# Recognizing the loops and helices of a bacterial reductase

A surface made of loops and short stretches of helix poses a mixed chemical problem. It presents backbone amides, charged groups and hydrocarbon side by side, and a partner must cover the nonpolar parts while replacing the hydrogen bonds that the polar parts make with water. Here the surface belongs to a putative bacterial 5,10-methylenetetrahydromethanopterin reductase, and the partner is a 92-residue minibinder. All structures and binding outcomes described here are computed, and none is measured.

Target sequence: MKLGFHLGYWSSAPSADERAAFSLAESLGYDSVWTAETYGSDCLTPLAWYGASTSTVKLGTNILQMSARTPAATAMAAMTLDHLSRGRFILGLGVSGPQVVEGWYGQPYPRPLARTREYVELVRKFVRRDQPVSNNDGAFYQLPLQGGSGLGKPLRSMLHPLRPEIPIYLGAEGPKNIALAAEIADGWLPIFYSPRMDDFYRGALEEGFSKPGARRSLDDFDIAATVPIVIDDDIEKAADAIRPNIALYVGGMGAKEANFHNQVFVRMGYEAECARIQRLYLEGRKSEAIASVPLAMVEDVALVGSRDKIKEDLVRWEKTAVKTLLLQGLGYSSIEAVAELLA

Starting binder: GDSDSDDFGFFEGLFFTISIDPDDDDPDDKKVVFNFYKDKDDKNPLLTISGVVDPEGDFLKYKMEEYDKDGNITDFQLDLIIDMAFEVAQNM

Predicted starting complex, target first:
């Protein structure tokens, strides 16, 4: 089991000690370090700036917003970072909901699955650089521009790639997005993975692996799961840091037609608990709904408790299809405490 | 089909319903409508999110209609509601 450190993105101001976190994660034997973006700090600039002090740890985006950059611009950034890191870059891609795509990025949202497919294909062509890239009949990214002056011609990057391929991972939730990741990507960046749902997720991945153009099988596909971790000898106190997120997730699961969210915890055997949490929410008793989330539900989606408890719980993860745990929720001062899990 | 009143979802302090029908233009596509209410006894929604989803889970079209004149829904709540509705609709 490989461990990664997920830095996320900045809140209202730059994160303190971020340079130290990159160097410390590497010195402690973390496999990778990851940055994020939505509509605040970007994922590339901190990764490049602080990653410059590293020499062995992989540097990844979880995730780079496809709506923020054209495929060519993303390929340029990916090739540049891959050169600067001497082959350690991982391109994690994703897309937000329509309110962010339209409201922040000013870009079209319709058909995000088909758009993702076209985007990834073009990025791979730009990086491979074996011929000038055209996409005349593209649904979303026409190259050269249709309706332009006619002066545009297919081009190749002036920068030669360090590697013919840079790993592309997809942030994906839900069976159809997961199947797409398995079909077209080199890895998957889930949030809210559970060892008890491993068979369900393997089923969704197999749908994608079975497609005629699929690039990988489960054995060479990297599932790099973001997992909340809270270290506290008082396990109930540690769990309380996670309970509000679970209660929020479960509280929206009332309508029969919205069964996807219920399926996660109902499949784990929590139908009665989910019903109780929802009932308390409907009665306006939000604090009681949060408190009613059983420890077992927390333990199924997060690593909470003492270091010894977390070491024991990691055994369940080692039996899953997940190859990399991306640990999130630690302050920079806690990165050493988690490094003992690498032994 | 007609459902009983106990089929409400609850998210971000609002009750909601979902209806799913074949789309008029292509019966293989799904027309999905979310209605969000302040109270489950209300007859008029505060918010409607609707769209058409193909068999692959892609959104062909969508819209949002706001009726919340009194500001019962904050911008933060609306952001989460939109994310939930689109995730649910895609995976139906």
């Amino acid at each position: 089991m490989k461990l990664g450190f997920h830095l996320g993105y900045w809140s209202s101001a730059p994160s303190a000690d971020e340079r130290a976190a990159f160097s410390l994660a590497e010195s402690l034997g973390y496999d990778s370090v990851w940055t994020a973006e939505t509509y605040g700090s970007d994922c590339l600039t901190p990764l490049a700036w602080y990653g410059a002090s590293t020499s062995t740890v992989k540097l990844g985006t979880n995730i780079l917003q496809m709506s923020a950059r054209t495929p060519a611009a993303t390929a340029m950034a990916a090739m540049t970072l891959d050169h600067l890191s001497r082959g350690r870059f991982i391109l994690g891609l994703g897309v937000s909901g329509p309110q962010v795509v339209e409201g922040w990025y000013g870009q079209p949202y319709p058909r995000p699955l088909a758009r993702t497919r076209e985007y990834v294909e073009l990025v791979r062509k730009f990086v491979r650089r074996d011929q000038p890239v055209s996409n005349n009949d593209g649904a979303f990214y026409q190259l050269p521009l249709q309706g332009g002056s006619g002066l545009g011609k297919p081009l190749r990057s002036m920068l030669h790639p360090l590697r013919p391929e840079i790993p592309i991972y997809l942030g994906a939730e839900g069976p159809k997005n997961i199947a797409l990741a398995a079909e077209i990507a080199d890895g998957w960046l889930p949030i809210f993975y559970s060892p008890r749902m491993d068979d369900f997720y393997r089923g969704a991945l197999e749908e994608g692996f079975s497609k005629p153009g699929a690039r990988r099988s489960l054995d060479d596909f990297d599932i790099a799961a973001t997992v909340p971790i809270v270290i506290d000898d008082d396990i109930e106190k540690a769990a309380d840091a996670i309970r509000p997120n679970i209660a929020l997730y479960v509280g929206g699961m009332g309508a029969k037609e919205a069964n996807f969210h219920n399926q996660v915890f109902v499949r784990m055997g929590y139908e009665a608990e989910c019903a109780r949490i929802q009932r308390l929410y409907l009665e306006g008793r939000k604090s009681e709904a949060i408190a009613s989330v059983p420890l077992a539900m927390v333990e199924d989606v997060a690593l909470v408790g003492s270091r010894d408890k977390i070491k024991e719980d990691l055994v369940r993860w080692e039996k899953t299809a997940v190859k990399t745990l991306l640990l999130q929720g630690l302050g920079y001062s806690s990165i050493e405490a988690v490094a003992e899990l690498l032994a | 089909g007609d459902s009983d009143s106990d089929d409400f979802g609850f998210f971000e302090g609002l009750f909601f319903t979902i209806s799913i029908d074949p789309d008029d233009d292509d019966p293989d596509d799904k027309k999905v409508v979310f209605n969000f209410y302040k109270d489950k006894d209300d007859k008029n929604p505060l918010l409607t999110i609707s769209g058409v989803v193909d068999p692959e889970g892609d959104f062909l079209k969508y819209k949002m209609e706001e009726y919340d004149k009194d500001g019962n829904i904050t911008d933060f709540q609306l952001d989460l509601i939109i994310d939930m509705a689109f995730e649910v609709a895609q995976n139906m």

Each candidate is made from the incumbent, the best design so far, and is compared with it. Mutations are always in the binder, and every residue numbered above 92 belongs to the target.

## Phe10 to Trp, Tyr62 to Phe, Asp79 to Thr

This candidate scores far below the starting design. In the incumbent, Phe10 lies against target Tyr281 and Leu282, Tyr62 hydrogen-bonds to Glu102, and Asp79 hydrogen-bonds to Gln99. The mutations enlarge a ring, remove a phenolic hydroxyl and remove a carboxylate. No reliable binding geometry emerges, so the loss cannot be traced to any one of them.

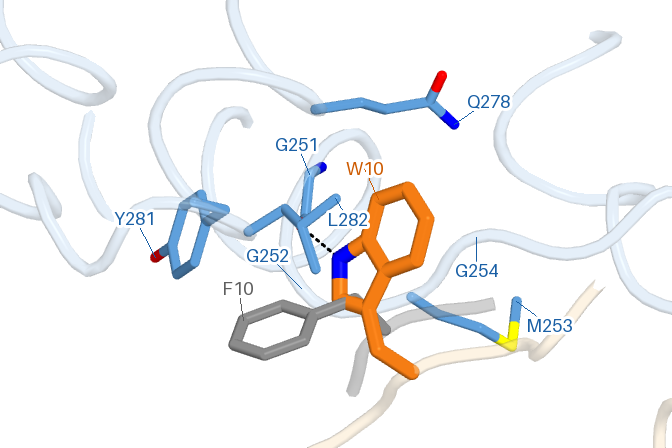
Phe10 to Trp near target Gly252, Tyr281 and Leu282, with the old side chain gray, the new one orange and target residues blue. The close-ups each come from a single predicted structure, whose polar contacts are dashed; some don't hold up in repeat predictions, and the text doesn't count them.

## Phe8 to Leu, Phe10 to Tyr, Phe59 to Ile

Predicted affinity is higher, and all three mutations are carried forward. Phe8 only grazes target Gly254 and Ala255, whereas Leu8 finds a nonpolar partner in Leu282. Tyr10 preserves the packing at its position and the backbone hydrogen bond with Gly252, and Ile59 preserves the one with Arg111. The new leucine contact may contribute, although its effect is not isolated.

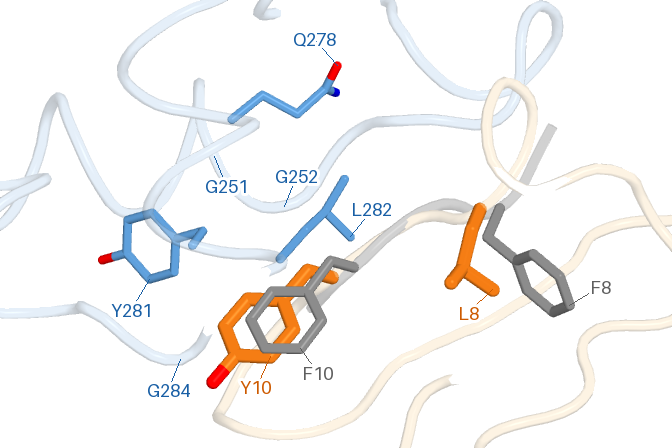
Phe10 to Tyr and Phe8 to Leu beside target Gly252, Tyr281 and Leu282.

## Phe11 to Ile, Gly51 to Ile, Leu80 to Met

The calculation favors this candidate, which becomes the incumbent. Met80 reaches target Leu248, where Leu80 has no lasting contact. Ile11 rests on Met253 instead of Leu248 and Gly252, and position 51 stays off the interface. Nearby, binder Tyr10 and Glu12 gain backbone hydrogen bonds with Gly254 and Gly252, respectively. Together the mutations appear to seat the binder loop better against the target backbone.

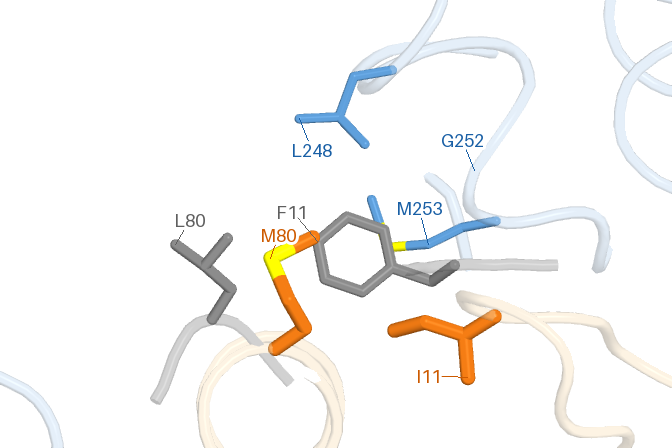
Phe11 to Ile and Leu80 to Met with target Leu248, Gly252 and Met253.

## Asp4 to Ser, Glu12 to Gln, Glu87 to Leu

Predicted affinity is essentially unchanged, and the incumbent stays. Position 4 makes no steady contact in either form, and Gln12 retains the backbone hydrogen bond with target Gly252, which needs no charge. Leu87 gains packing against Glu173 and Phe260, perhaps offset by position 12 leaving Leu248 and binder Phe16 leaving Ala255.

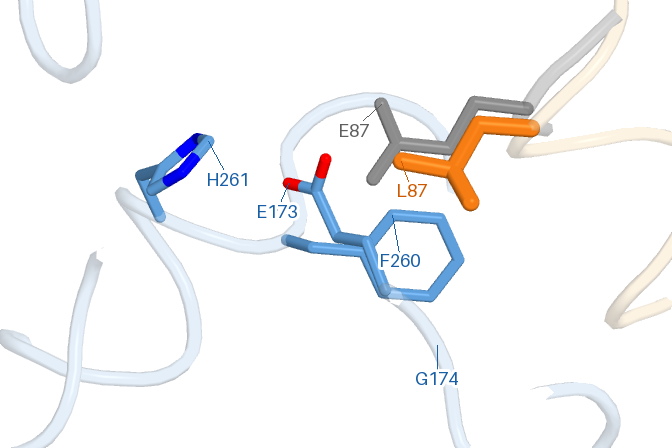
Glu87 to Leu among target Glu173, Gly174, Phe260 and His261.

## Ile59 to Met, Ile82 to His, Val88 to Tyr

This candidate is expected to be a much weaker binder. The incumbent sets Ile59 against target Tyr109 and Pro112, Ile82 against Pro98 and Gln99, and Val88 against Ala258. Longer or more polar side chains may fit these sites poorly, but the model cannot place the candidate with confidence, so no new contacts test that idea.

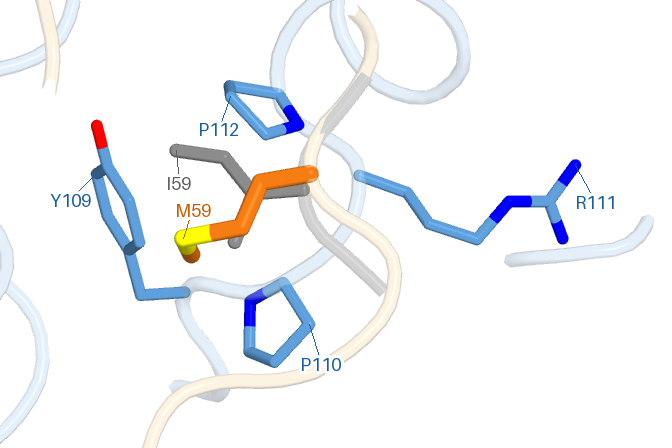
Ile59 to Met beside the target segment from Tyr109 to Pro112.

## Phe15 to Met, Ile59 to Glu, Phe86 to Trp

The calculation strongly disfavors this combination and finds no dependable arrangement for the complex. In the incumbent, Phe15 covers target Leu282, while Ile59 and Phe86 share Tyr109 and touch Pro112 and Pro98, respectively. A carboxylate on that largely nonpolar patch would be costly to desolvate, and an indole could crowd it. Neither explanation is tested separately.

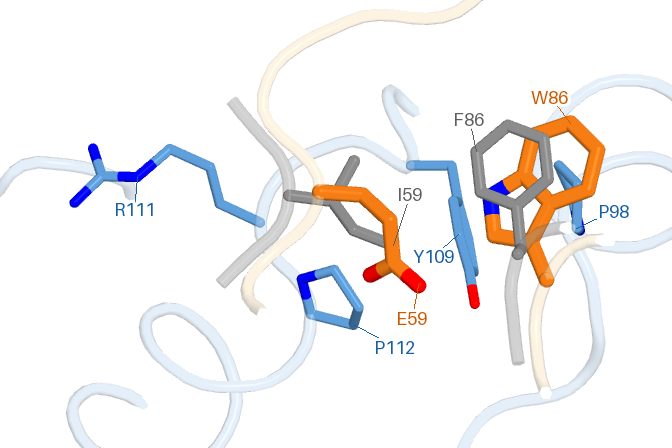
Ile59 to Glu and Phe86 to Trp around target Pro98, Tyr109 and Pro112.

## Tyr62 to Asn

This single mutation is predicted to destabilize the complex severely. Tyr62 nestles among target Pro98, Glu102, Tyr109 and Pro110 and hydrogen-bonds to Glu102. Asn62 only brushes Tyr109 and Pro110. Polarity alone seems insufficient: tyrosine offers a broad face to the neighboring rings and carries a hydroxyl far enough to meet the carboxylate, and the short amide does neither.

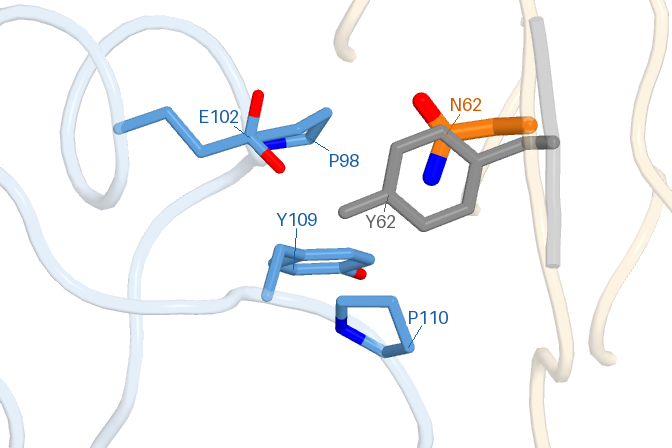
Tyr62 to Asn among target Pro98, Glu102, Tyr109 and Pro110.

## Asp6 to Thr, Phe16 to Asp

The pair scores above the incumbent, and both mutations are kept. Phe16 leans on target Ala255 and Ala258, whereas Asp16 lies against Gly254 and hydrogen-bonds to the backbone of Ala255. A loop with available NH groups can suit a small carboxylate better than a phenyl ring. Thr6 gives up only a marginal contact with Lys256, so position 16 is the likelier source of the gain, though not a proven one.

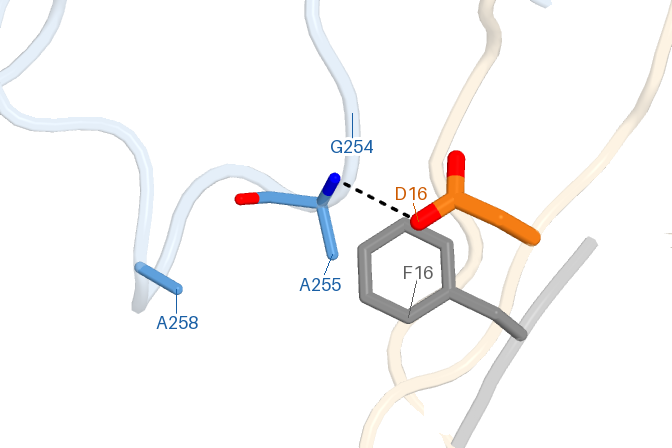
Phe16 to Asp beside target Gly254, Ala255 and Ala258.

## Gly9 to Ile, Glu56 to Gln, Asp79 to Leu

Predicted affinity is far lower. Leu79 touches target Gln99 but lacks the hydrogen bonds of Asp79, and binder Asp83 also loses its bond to Gln99. Ile9 finds no steady partner, and neighboring Tyr10 loses its backbone bond with Gly254, possibly because the loop needs glycine's flexibility. Position 56 remains peripheral. Either disturbed region could account for the decline.

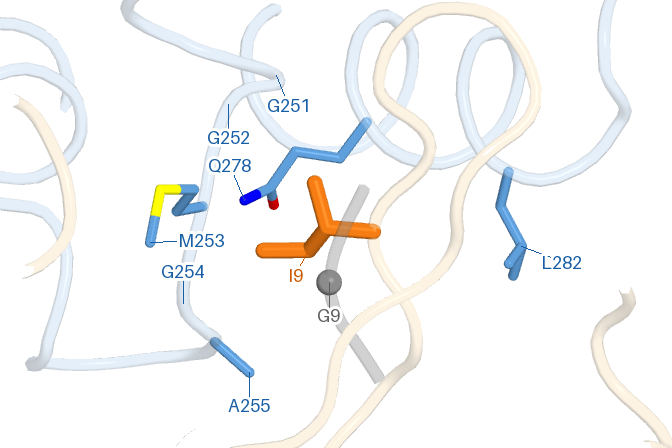
Gly9 to Ile near target Gly254, Ala255 and Leu282.

## Met84 to Ser

The serine candidate is expected to be a stronger binder and becomes the incumbent. Met84 lies against target Met253 and Gly254, while Ser84 hydrogen-bonds to the backbone of Ala258 and Phe260. The binder also shifts: Leu8 moves from Leu282 to Pro244 and Leu248, Ile11 gains Leu248, and Tyr10 releases its backbone bond with Gly254. The gain belongs to this one mutation, and probably reflects both the new hydrogen bonds and the repacking that a smaller side chain permits.

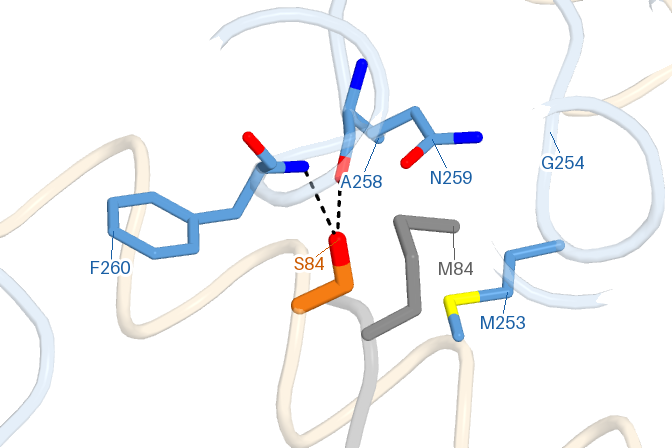
Met84 to Ser with target Met253, Gly254, Ala258 and Phe260.

## Leu8 to Phe, Ile11 to Phe, Lys61 to Asp

Restoring the two phenylalanines alongside a charge reversal is heavily disfavored by the calculation. Phe8 loses the leucine's contacts with target Pro244 and Leu248. Phe11 gives up Leu248 and a backbone hydrogen bond to Lys286, and merely skims Met253. Binder Asp16 also loses its bonds to Lys256 and Glu257. The rings may be too bulky for the shifted arrangement, although position 61, away from the target, could act through the binder's fold.

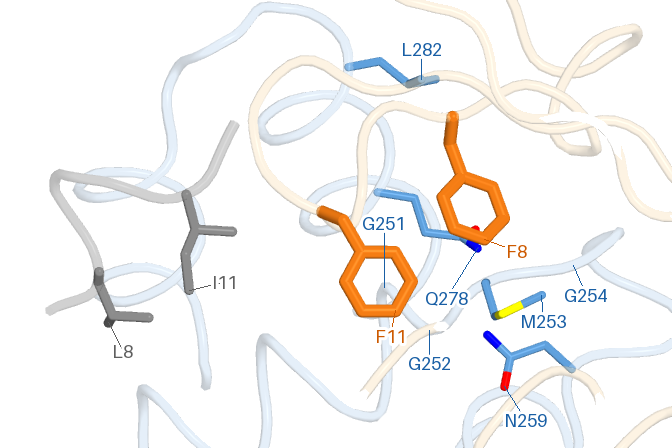
Leu8 to Phe and Ile11 to Phe near target Met253 and Leu282, with the old binder superimposed on the new pose.

## Asp58 to Glu, Tyr62 to Pro, Glu87 to Asp

These mutations score well below the incumbent, by a large margin. Glu58 reproduces the aspartate's hydrogen bonds to the backbone of target Leu113 and Ala114, so suspicion falls on the other two. Pro62 keeps only Pro110 of the tyrosine's partners and may distort its own strand. Asp87 loses the glutamate's bond to the Gly174 backbone and sits near Glu173, where like charges would repel.

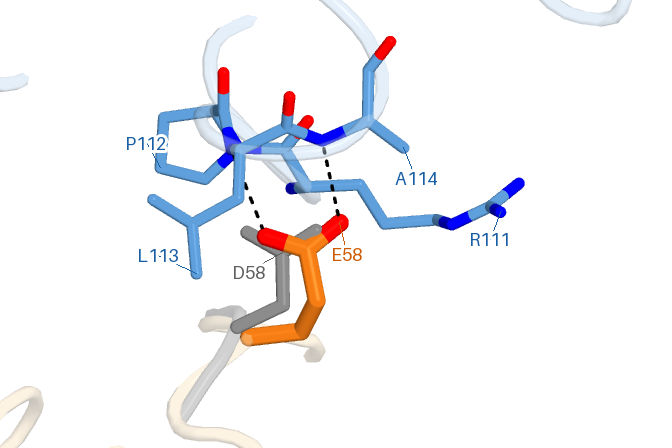
Asp58 to Glu beside target Arg111, Pro112, Leu113 and Ala114.

## Leu14 to Met, Phe34 to Ser, Glu56 to Ser

A much weaker binder is predicted. Met14 retains the backbone hydrogen bond with target Ala255, and position 56 stays at the fringe. The clearest difference is that Phe34 covers Glu257 and Ala258, while Ser34 scarcely reaches Ala258. Losing the ring may uncover the target loop or loosen the binder's own packing, but the contacts do not settle which.

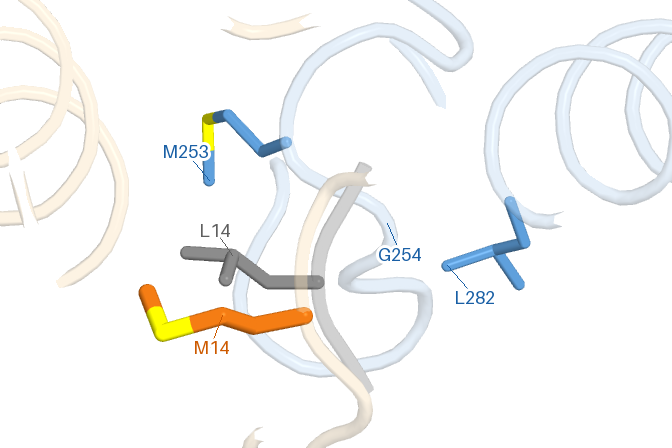
Leu14 to Met near target Met253, Gly254 and Leu282.

## Phe76 to Ile, Gln90 to Tyr, Asn91 to Gln

Together these helix mutations are predicted to destabilize the complex greatly. Ile76 loses the phenylalanine's contact with target Leu248. Tyr90 hydrogen-bonds to Tyr109 in place of Asn177. Gln91 hardly touches Gly174 and Pro175, whereas Asn91 fits against them and bonds to the Lys176 backbone. The binder shifts and loses distant contacts too, including the salt bridge from its Glu12 to Lys286, which suggests that this helix helps align the whole interface.

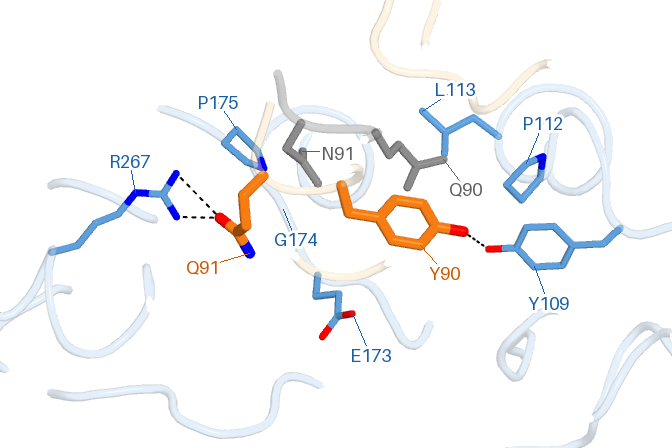
Gln90 to Tyr and Asn91 to Gln with target Tyr109, Leu113, Gly174 and Pro175.

## Asp58 to Met, Phe86 to Ala

The candidate scores far below the incumbent and has no trustworthy docked structure. Asp58 accepts hydrogen bonds from the backbone of target Leu113 and Ala114, a role that methionine is poorly equipped to fill. Phe86 spans Pro98 and Tyr109, which a methyl group is unlikely to do. Either loss could be responsible.

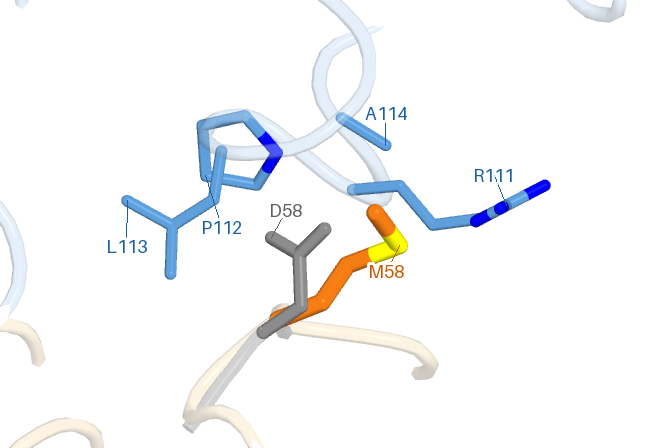
Asp58 to Met near target Arg111, Leu113 and Ala114, with the candidate superimposed on the earlier design's pose.

## Asp16 to Glu, Asp79 to Asn

Predicted affinity is much lower, although both mutations are conservative. In the incumbent, Asp16 hydrogen-bonds along the target backbone from Ala255 through Ala258. Glu16 keeps only the bond to Ala255, and binder Leu14, Ile18 and Phe34 lose contacts with the same loop. Asn79 holds Gln99 through its backbone alone. The pattern suggests that length matters at position 16 and the carboxylate at position 79, though their shares are unknown.

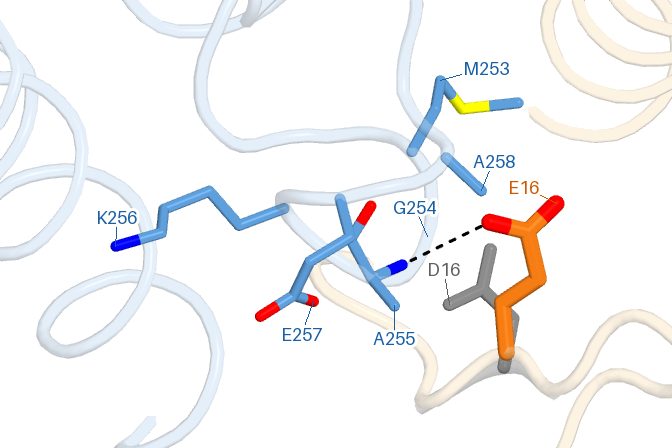
Asp16 to Glu along the target loop from Met253 to Ala258.

## Asp16 to Arg, Tyr62 to Ile

The calculation sharply disfavors this pair and gives no credible placement of the binder. Arginine puts a long hydrogen-bond donor where Asp16 accepts bonds from the target backbone. Isoleucine lacks both the ring that meets Tyr109 and the hydroxyl that meets Glu102. Both are plausible mismatches, inferred only from the incumbent's contacts.

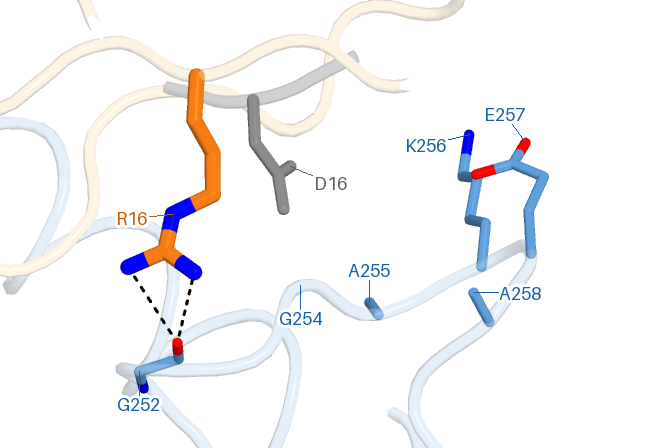
Asp16 to Arg beside target Gly254, Ala255, Lys256, Glu257 and Ala258.

## The resulting design

The best design overall is the incumbent formed by Met84 to Ser, and it scores far above the start. It also carries Asp6 to Thr, Phe8 to Leu, Phe10 to Tyr, Phe11 to Ile, Phe16 to Asp, Gly51 to Ile, Phe59 to Ile and Leu80 to Met.

Final binder: GDSDSTDLGYIEGLFDTISIDPDDDDPDDKKVVFNFYKDKDDKNPLLTISIVVDPEGDILKYKMEEYDKDGNITDFQLDMIIDSAFEVAQNM

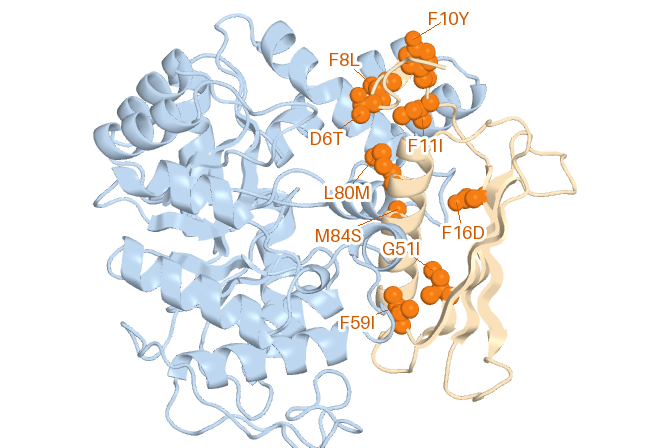
The final complex, with the target pale blue, the binder pale orange and the side chains that differ from the start as orange spheres.

## What this target asks of a binder

Against the target's exposed backbone, the predictions favor short polar side chains: Asp16 and Ser84 for the stretch from Ala255 to Phe260, a carboxylate at 58 for Leu113 and Ala114, and Asn91 for Lys176. On the patch around target Pro98 and Tyr109 they favor Tyr62, whose hydroxyl also reaches Glu102, supported by nonpolar Ile59, Ile82 and Phe86. Binder Asp79 and Asp83 engage Gln99, Phe34 covers Glu257 and Ala258, and Leu8, Ile11, Phe76 and Met80 gather around Leu248.

The evidence is firmest for Tyr62 and Ser84, the positions mutated alone. The combined mutations argue more tentatively against rings at 8 and 11, a longer side chain at 16, charge at 59, loss of the carboxylate at 79, small residues at 34 and 86, and an acid held close to target Glu173. Throughout, the predictions favor side chains that match their partners in reach as well as in chemistry.